Designing a minibinder against a DUF488 domain-containing protein

The target is a DUF488 domain-containing protein from an Acidimicrobiia bacterium.

Target sequence: MQVLFTIGHGTLSIDDLVRNLNAHGVRTVLDVRAQPHSSRAPDYNKSELEGELVAAGISYRWMGDHLGGRPIRAGEPAPIDDPDRLAAGITEATGLARGATSALLCAELDPTHCHRTTALAPRFEDAGFTVVHILADGSERTHQPTLGL

Starting binder: MDYEFVIEAFEGYNYELVLSAILPNEDDDDDDAEPFLQLQFRHPDRPDNEIWVNVFPDDDPPSYWIYDTREHDWFDRSLSSEEPVIASIERLAR

Here is the predicted structure of the unmutated complex.
């Protein structure tokens, strides 16, 4: 069926990120960071990242306002804890991912430490995607669906 | 890091500071990552217009980022001095 990729940026160089995305045929990055910003890796600040991706022929879309794992607006819950906001974000992201091979982007390198695994992957699986994590070395790991308890 | 000038600039366009709060940073693999300050501004005559300024003290140099809720988008501005920040506020608040 359709594949949805995920990738964590950590402190990978943009060249390494792009290489990993290209090796998996990714044409669209869906940035799910609540703040598209990194003090440790400022090349991943939104305009820098978007510019580099577009120069490499990869479309960029920030979706942290619907799919972010931390509060965006002080006084409100994280988007993933707002059912209506999350549902709308999943609907739009799955629409984009059906149109072009897409990867969710977040800061954390280890997919098991990121909301992409705990909150987002199950929703994309329910929408008919196989979720595949691109690891820092460019290898991939298919998301292991959790057995409901 | 000085952010009083941000408040003064918005007040010059009749925006009011409605919230000032500390939020967690996105650098998730660093449990000690420094938080950032969010300033929320609203104009009493523009009920659908809310503008946020995020101040990131851990940037080098420290920076100001402006979000305009009318556009649902970040103005990605790693601005480290008052003049460029004030110019951005003027464009948004006018």
């Amino acid at each position: 069926m359709q594949v949805l990729f995920t990738i964590g940026h950590g402190t990978l160089s943009i060249d390494d990120l792009v290489r990993n995305l290209n090796a998996h045929g990714v044409r669209t990055v869906l940035d799910v960071r609540a703040q598209p910003h990194s003090s440790r890796a400022p090349d991943y600040n939104k305009s820098e990242l978007e510019g580099e991706l577009v120069a490499a022929g990869i479309s960029y879309r920030w979706m942290g306002d619907h799919l972010g794992g931390r509060p965006i607006r002080a006084g409100e819950p994280a988007p993933i804890d707002d059912p209506d906001r999350l549902a709308a974000g999943i609907t739009e992201a799955t629409g984009l991912a059906r149109g072009a091979t897409s990867a969710l982007l977040c800061a954390e390198l280890d997919p098991t430490h990121c909301h992409r695994t705990t909150a987002l992957a199950p929703r994309f699986e329910d929408a008919g995607f196989t979720v595949v994590h691109i690891l820092a070395d460019g290898s991939e790991r298919t998301h292991q669906p959790t057995l409901g308890l | 890091m000085d952010y009083e000038f941000v408040i003064e600039a918005f007040e010059g366009y009749n925006y009011e500071l409605v919230l000032s709060a500390i939020l967690p940073n996105e650098d998730d693999d660093d449990d000690d990552a420094e938080p950032f300050l969010q300033l929320q501004f609203r104009h009493p005559d523009r009920p659908d217009n809310e503008i946020w300024v995020n101040v990131f003290p851990d940037d080098d140099p420290p920076s100001y980022w402006i979000y305009d809720t009318r556009e649902h988008d970040w103005f990605d501005r790693s601005l480290s001095s008052e003049e460029p920040v004030i110019a951005s506020i003027e464009r948004l608040a006018r």

Every structure and effect on binding described here comes from computation, not experiment.

The first trial makes two substitutions in a binder loop, E26D and D27E. E26 lies against target R33, A34 and Q35, while D27 hydrogen-bonds to target residues S38 through R40. When the pair is introduced, the predicted complex is tighter, and this design becomes the incumbent. D26 forms a salt bridge with target R70, and E27 settles against R33, A34, G69 and R70, hydrogen-bonding to the backbone of A34 and G69. Swapping the side-chain lengths seems to place both carboxylates better.

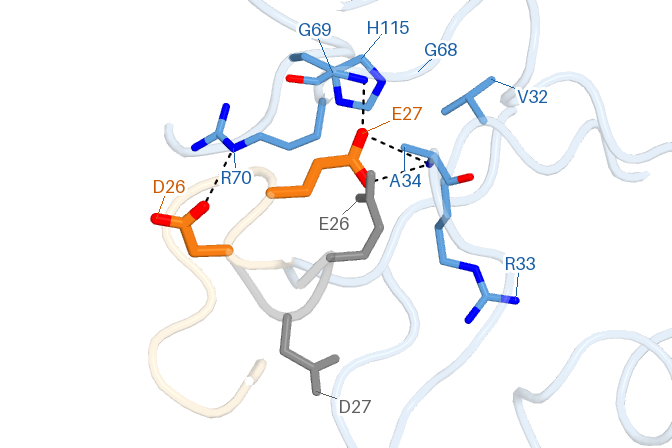
D27E and E26D near target R33, A34, G69 and R70, with the old binder overlaid on the new pose; old side chains are gray, new ones orange and target residues blue. Each close-up shows one of several predicted models, with close polar atoms joined by dashes; the description keeps to bonds found in a majority of the models.

Trial 2 combines E34P in a loop with S63Y on the fourth strand, where neither original residue has a steady target contact. With these in place, the binder is predicted to bind worse. Y63 reaches target H37 and N45, while binder W65 loses N45 and P34 stays clear. The rings may compete, or proline may strain the loop.

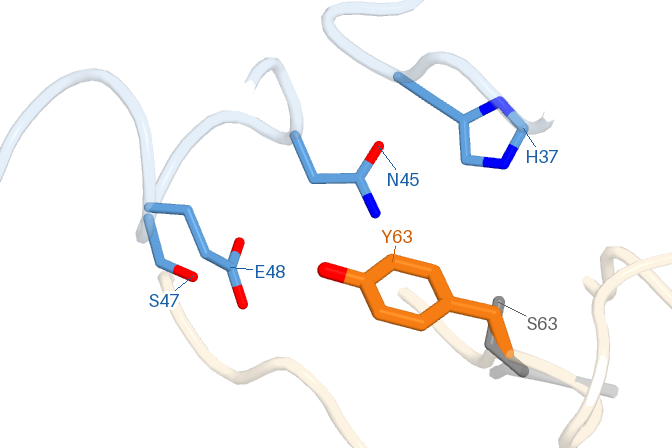
S63Y beside target H37 and N45.

Trial 3 tries L19G and Q38N on the first two strands. L19 rests on target A74, and Q38 hydrogen-bonds to the backbone of I72 and A74. The predicted consequence is weakened binding. G19 makes no steady contact, and N38 keeps only A74, so the shorter amide probably cannot span both partners.

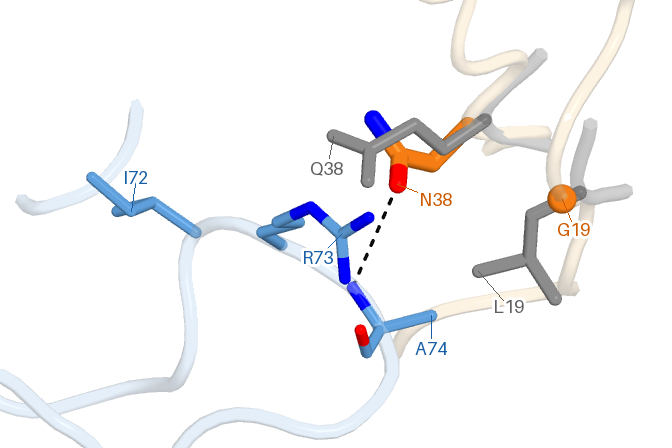
Q38N and L19G by target I72, R73 and A74.

Trial 4 pairs E27K with Q38V, replacing two residues that hydrogen-bond to the target backbone. This makes for a far worse predicted binder. K27 only grazes target R70, V38 loses contact, and the D26 salt bridge disappears. Lysine is likely unwelcome among arginines, and a valine side chain cannot hydrogen-bond.

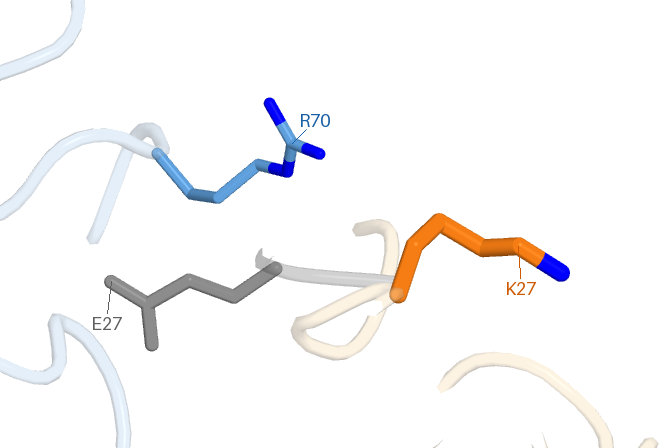
E27K near target R70, with the old binder overlaid.

Trial 5 revisits S63Y, now with W65M. S63 makes no steady contact, while W65 covers target P36, H37 and N45. Relative to the incumbent, this design is predicted to bind better, and both substitutions carry forward. Y63 takes over H37 and N45, while M65 stays on P36. The slimmer methionine may make room for tyrosine, although the absence of E34P could also explain the contrast with trial 2.

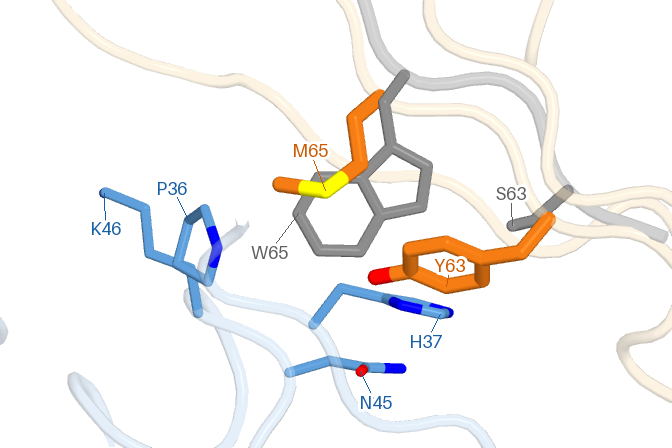
W65M and S63Y against target P36, H37 and N45.

Trial 6 introduces E50D and Y63F. E50, in a loop, forms a salt bridge with target R73, and Y63 lies on H37 and N45. With both changed, the modelled complex is weaker. The new residues keep the same partners, so the contacts do not explain the loss.

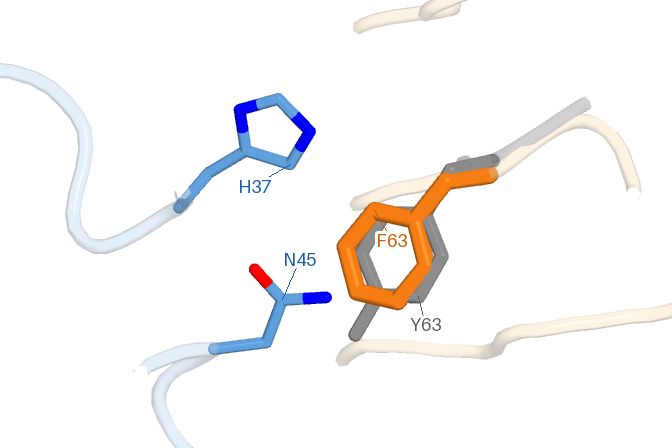
Y63F beside target H37 and N45.

Trial 7 makes D26E and N54Y. D26 pairs with target R70, and N54, on the third strand, hydrogen-bonds to Q35. This binder is expected to bind far worse. E26 loses the salt bridge and takes over the A34 backbone from E27, which also lets go of G69. Y54 rests on Q35 and hydrogen-bonds to the I72 backbone instead. The longer acid probably displaces its neighbour, though tyrosine may contribute.

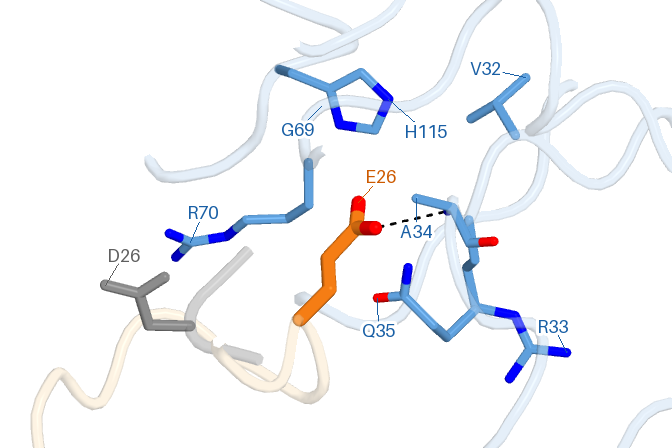
D26E among target R33, A34 and R70.

Trial 8 combines D29E, E50M and D59H, all in loops. D29 brushes target R70, E50 pairs with R73, and D59 hydrogen-bonds to H37 and S39. The computed consequence is weaker binding. E29 remains peripheral, M50 touches R73 without a charge to offer, and H59 keeps H37 but trades S39 for P42. D26 also loses its salt bridge, so reduced charge pairing is a plausible cause.

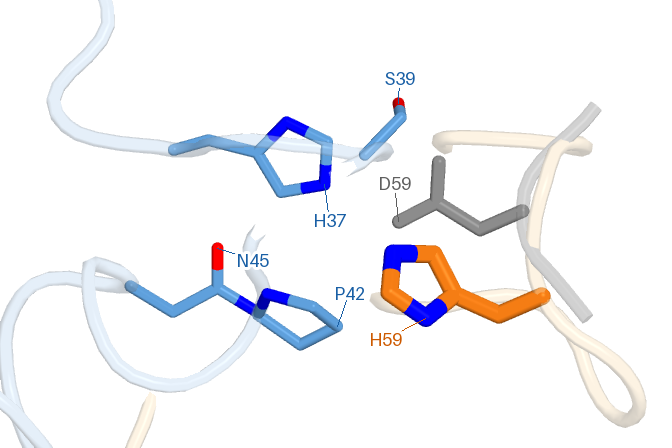
D59H near target H37, S39 and P42.

Trial 9 tests E27D and W52E. E27 is nestled among target R33, A34, G69, R70 and H115, and W52, on the third strand, covers I72 and R73. The pair makes for a worse predicted binder. E52 gains a salt bridge with R73 but leaves I72, and D27 retains only R33. Aspartate seems too short for glutamate's backbone hydrogen bonds.

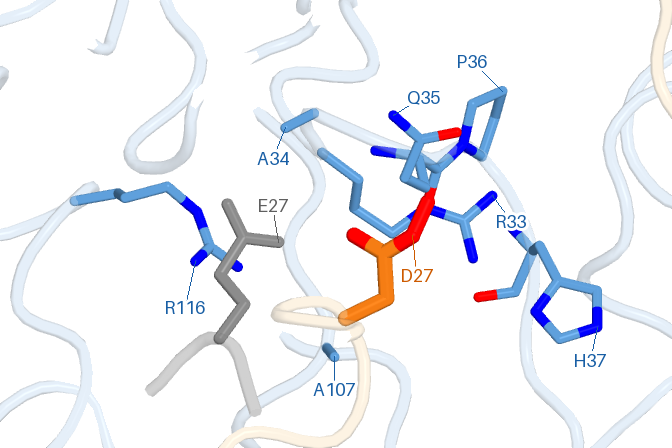
E27D near target R33 and A34, with the old binder overlaid.

Trial 10 makes Y63Q and D76L. Y63 sits on target H37 and N45, and D76, on the fifth strand, hydrogen-bonds to S47. Relative to the incumbent, this design is expected to bind worse. Q63 hardly reaches N45, L76 shifts to target P36, K46 and W62, and binder D73 loses its salt bridge with K46. The leucine contacts apparently cannot repay the lost ring and polar pairings.

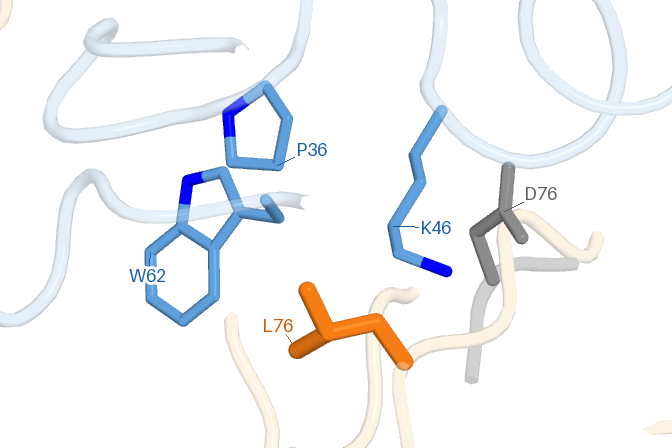
D76L against target P36, K46 and W62, with the old binder overlaid.

Trial 11 brings W52V together with the loop substitutions H72R and W74M. W52 covers target I72 and R73, H72 has no steady partner, and W74 touches target P36 and W62. With all three introduced, the predicted complex is tighter, and this becomes the incumbent. Binder R72 forms salt bridges with target D65 and E92 and hydrogen-bonds to H66, despite nearby R61. M74 keeps the tryptophan's partners and adds a backbone hydrogen bond to K46, while V52 retains only R73. Engaging the acidic patch is an attractive explanation, but no substitution is isolated.

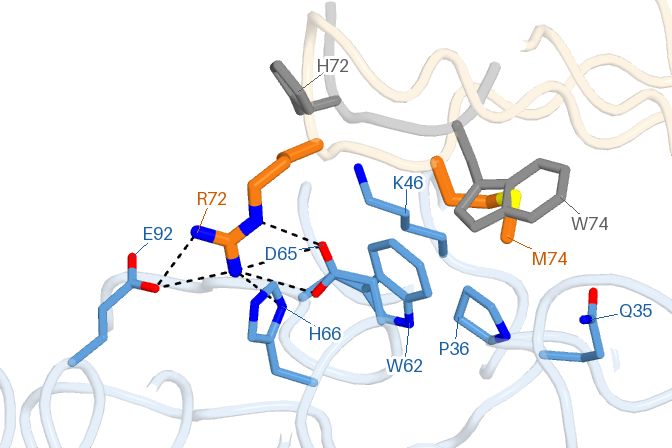
W74M and H72R by target P36, K46, W62, D65, H66 and E92.

Trial 12 tries E4D, R46K and D59S. Binder E4, in the first helix, and R46, in a loop, lack steady contacts, while D59 hydrogen-bonds to target H37 and S39. With the three in place, the binder is predicted to hold the target less well. D4 and K46 stay off the target, S59 only skims H37, and E27 slips from target G69 and R70. The lost D59 hydrogen bonds are the most direct suspect.

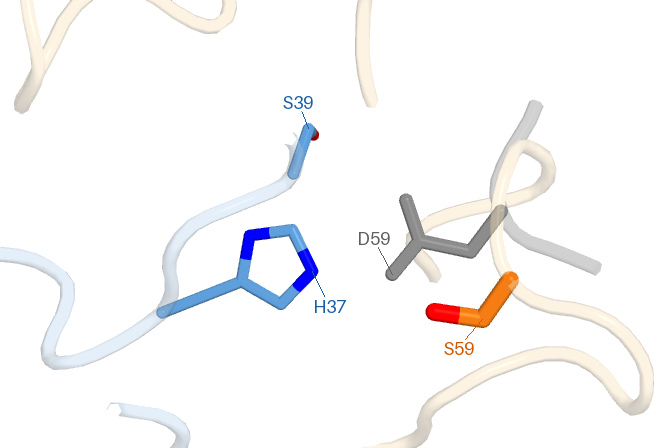
D59S near target H37 and S39.

Trial 13 repeats E4D and D59S, this time with D28G. Loop residue D28 lies against target C114 and hydrogen-bonds to both the side chain and backbone of H115. The predicted consequence is greatly weakened binding. G28 merely brushes target E108, and binder D26 and E27 lose hydrogen bonds too. The steeper fall than in trial 12 suggests that D28 anchors this loop.

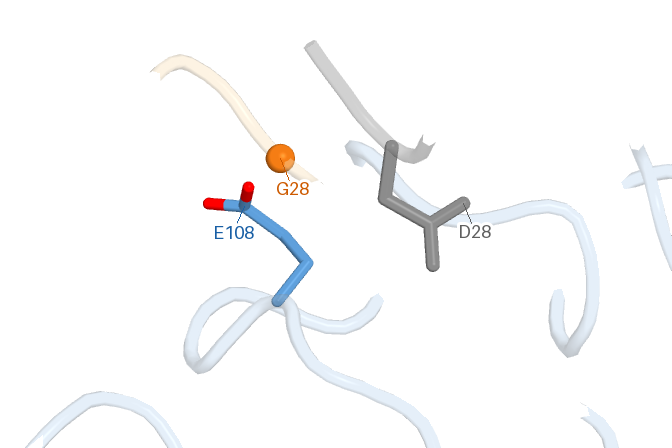
D28G near target E108, with the old binder overlaid.

Trial 14 makes F5E and F10P in the first helix and E34P in a loop, none of them at a steady target contact. They make for a far worse predicted binder. P34 grazes target S39, the other two stay clear, and binder residues 26 to 28 lose contacts. The damage is probably indirect, since proline disrupts helices and the phenylalanines may support the fold.

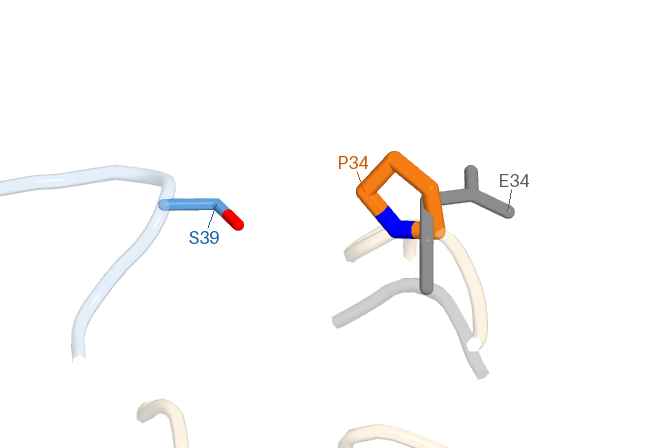
E34P near target S39.

Trial 15 combines E27W, Q40E and Y67V. E27 hydrogen-bonds to the backbone of target A34 and G69, and Q40, on the second strand, to that of A74. Y67, on the fourth, lies against target W62 and I72 and hydrogen-bonds to D65. Relative to the incumbent, this design is expected to bind far worse. E40 gains a salt bridge with target R73, but W27 and V67 have no steady contacts. Tryptophan likely cannot fit the glutamate's niche, and valine lacks tyrosine's reach.

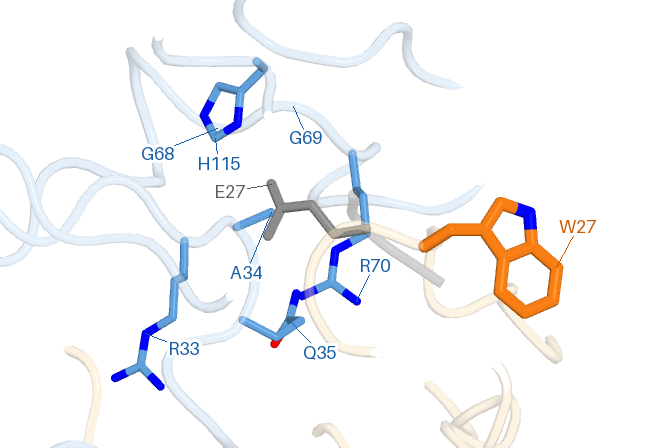
E27W near target R33, A34, G69 and R70.

Trial 16 tests L19E and N25D. L19 now only brushes target A74, and loop residue N25 grazes H37. With both introduced, the modelled complex is much weaker. E19 loses contact and D25 hydrogen-bonds to H37, while D26 moves onto target A34 and E27 loses its hydrogen bond there. Another charge in this acidic loop may upset its arrangement.

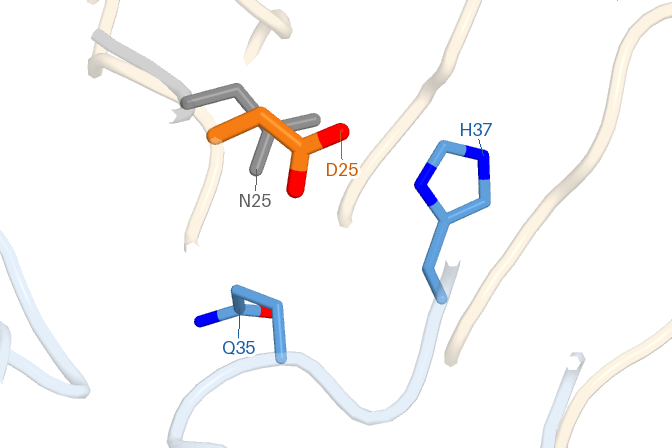
N25D beside target Q35 and H37.

The best design is the one from trial 11, carrying E26D, D27E, W52V, S63Y, W65M, H72R and W74M. It is predicted to bind far better than the start, with a confidently modelled interface.

Final binder: MDYEFVIEAFEGYNYELVLSAILPNDEDDDDDAEPFLQLQFRHPDRPDNEIVVNVFPDDDPPYYMIYDTRERDMFDRSLSSEEPVIASIERLAR

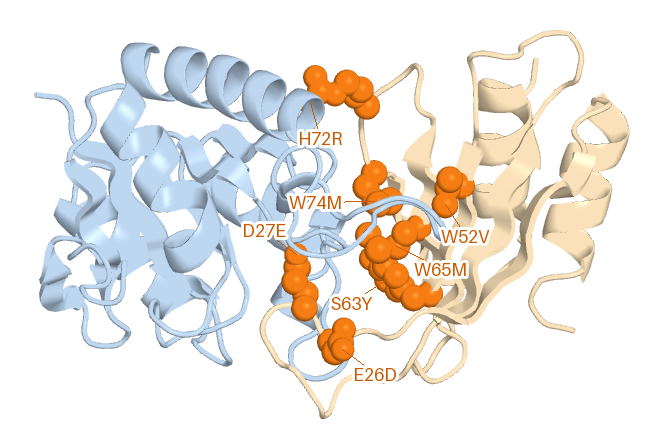
The final complex, with the target pale blue, the binder pale orange and side chains that differ from the start as orange spheres.

The predictions favor a precisely arranged acidic loop on the binder: aspartate at 26 for target R70, glutamate at 27 for the A34 and G69 backbone, and aspartate at 28 for H115. They also favor keeping polar partners at binder Q38 for the I72 and A74 backbone, E50 for R73, N54 for Q35, D59 for H37 and S39, and D73 and D76 for K46 and S47.

Around target P36, H37, N45 and W62, the preferred combination is tyrosines at binder 63 and 67 with flexible methionines at 65 and 74. Arginine at 72 suits target D65 and E92. Because the substitutions came in groups, these individual preferences are inferences.

The predictions argue against changing side-chain length or charge at binder 26 to 28, trading established hydrogen bonds for hydrophobic contact, and putting proline in the first helix. An added salt bridge to target R73 does not rescue designs that give up anchors elsewhere.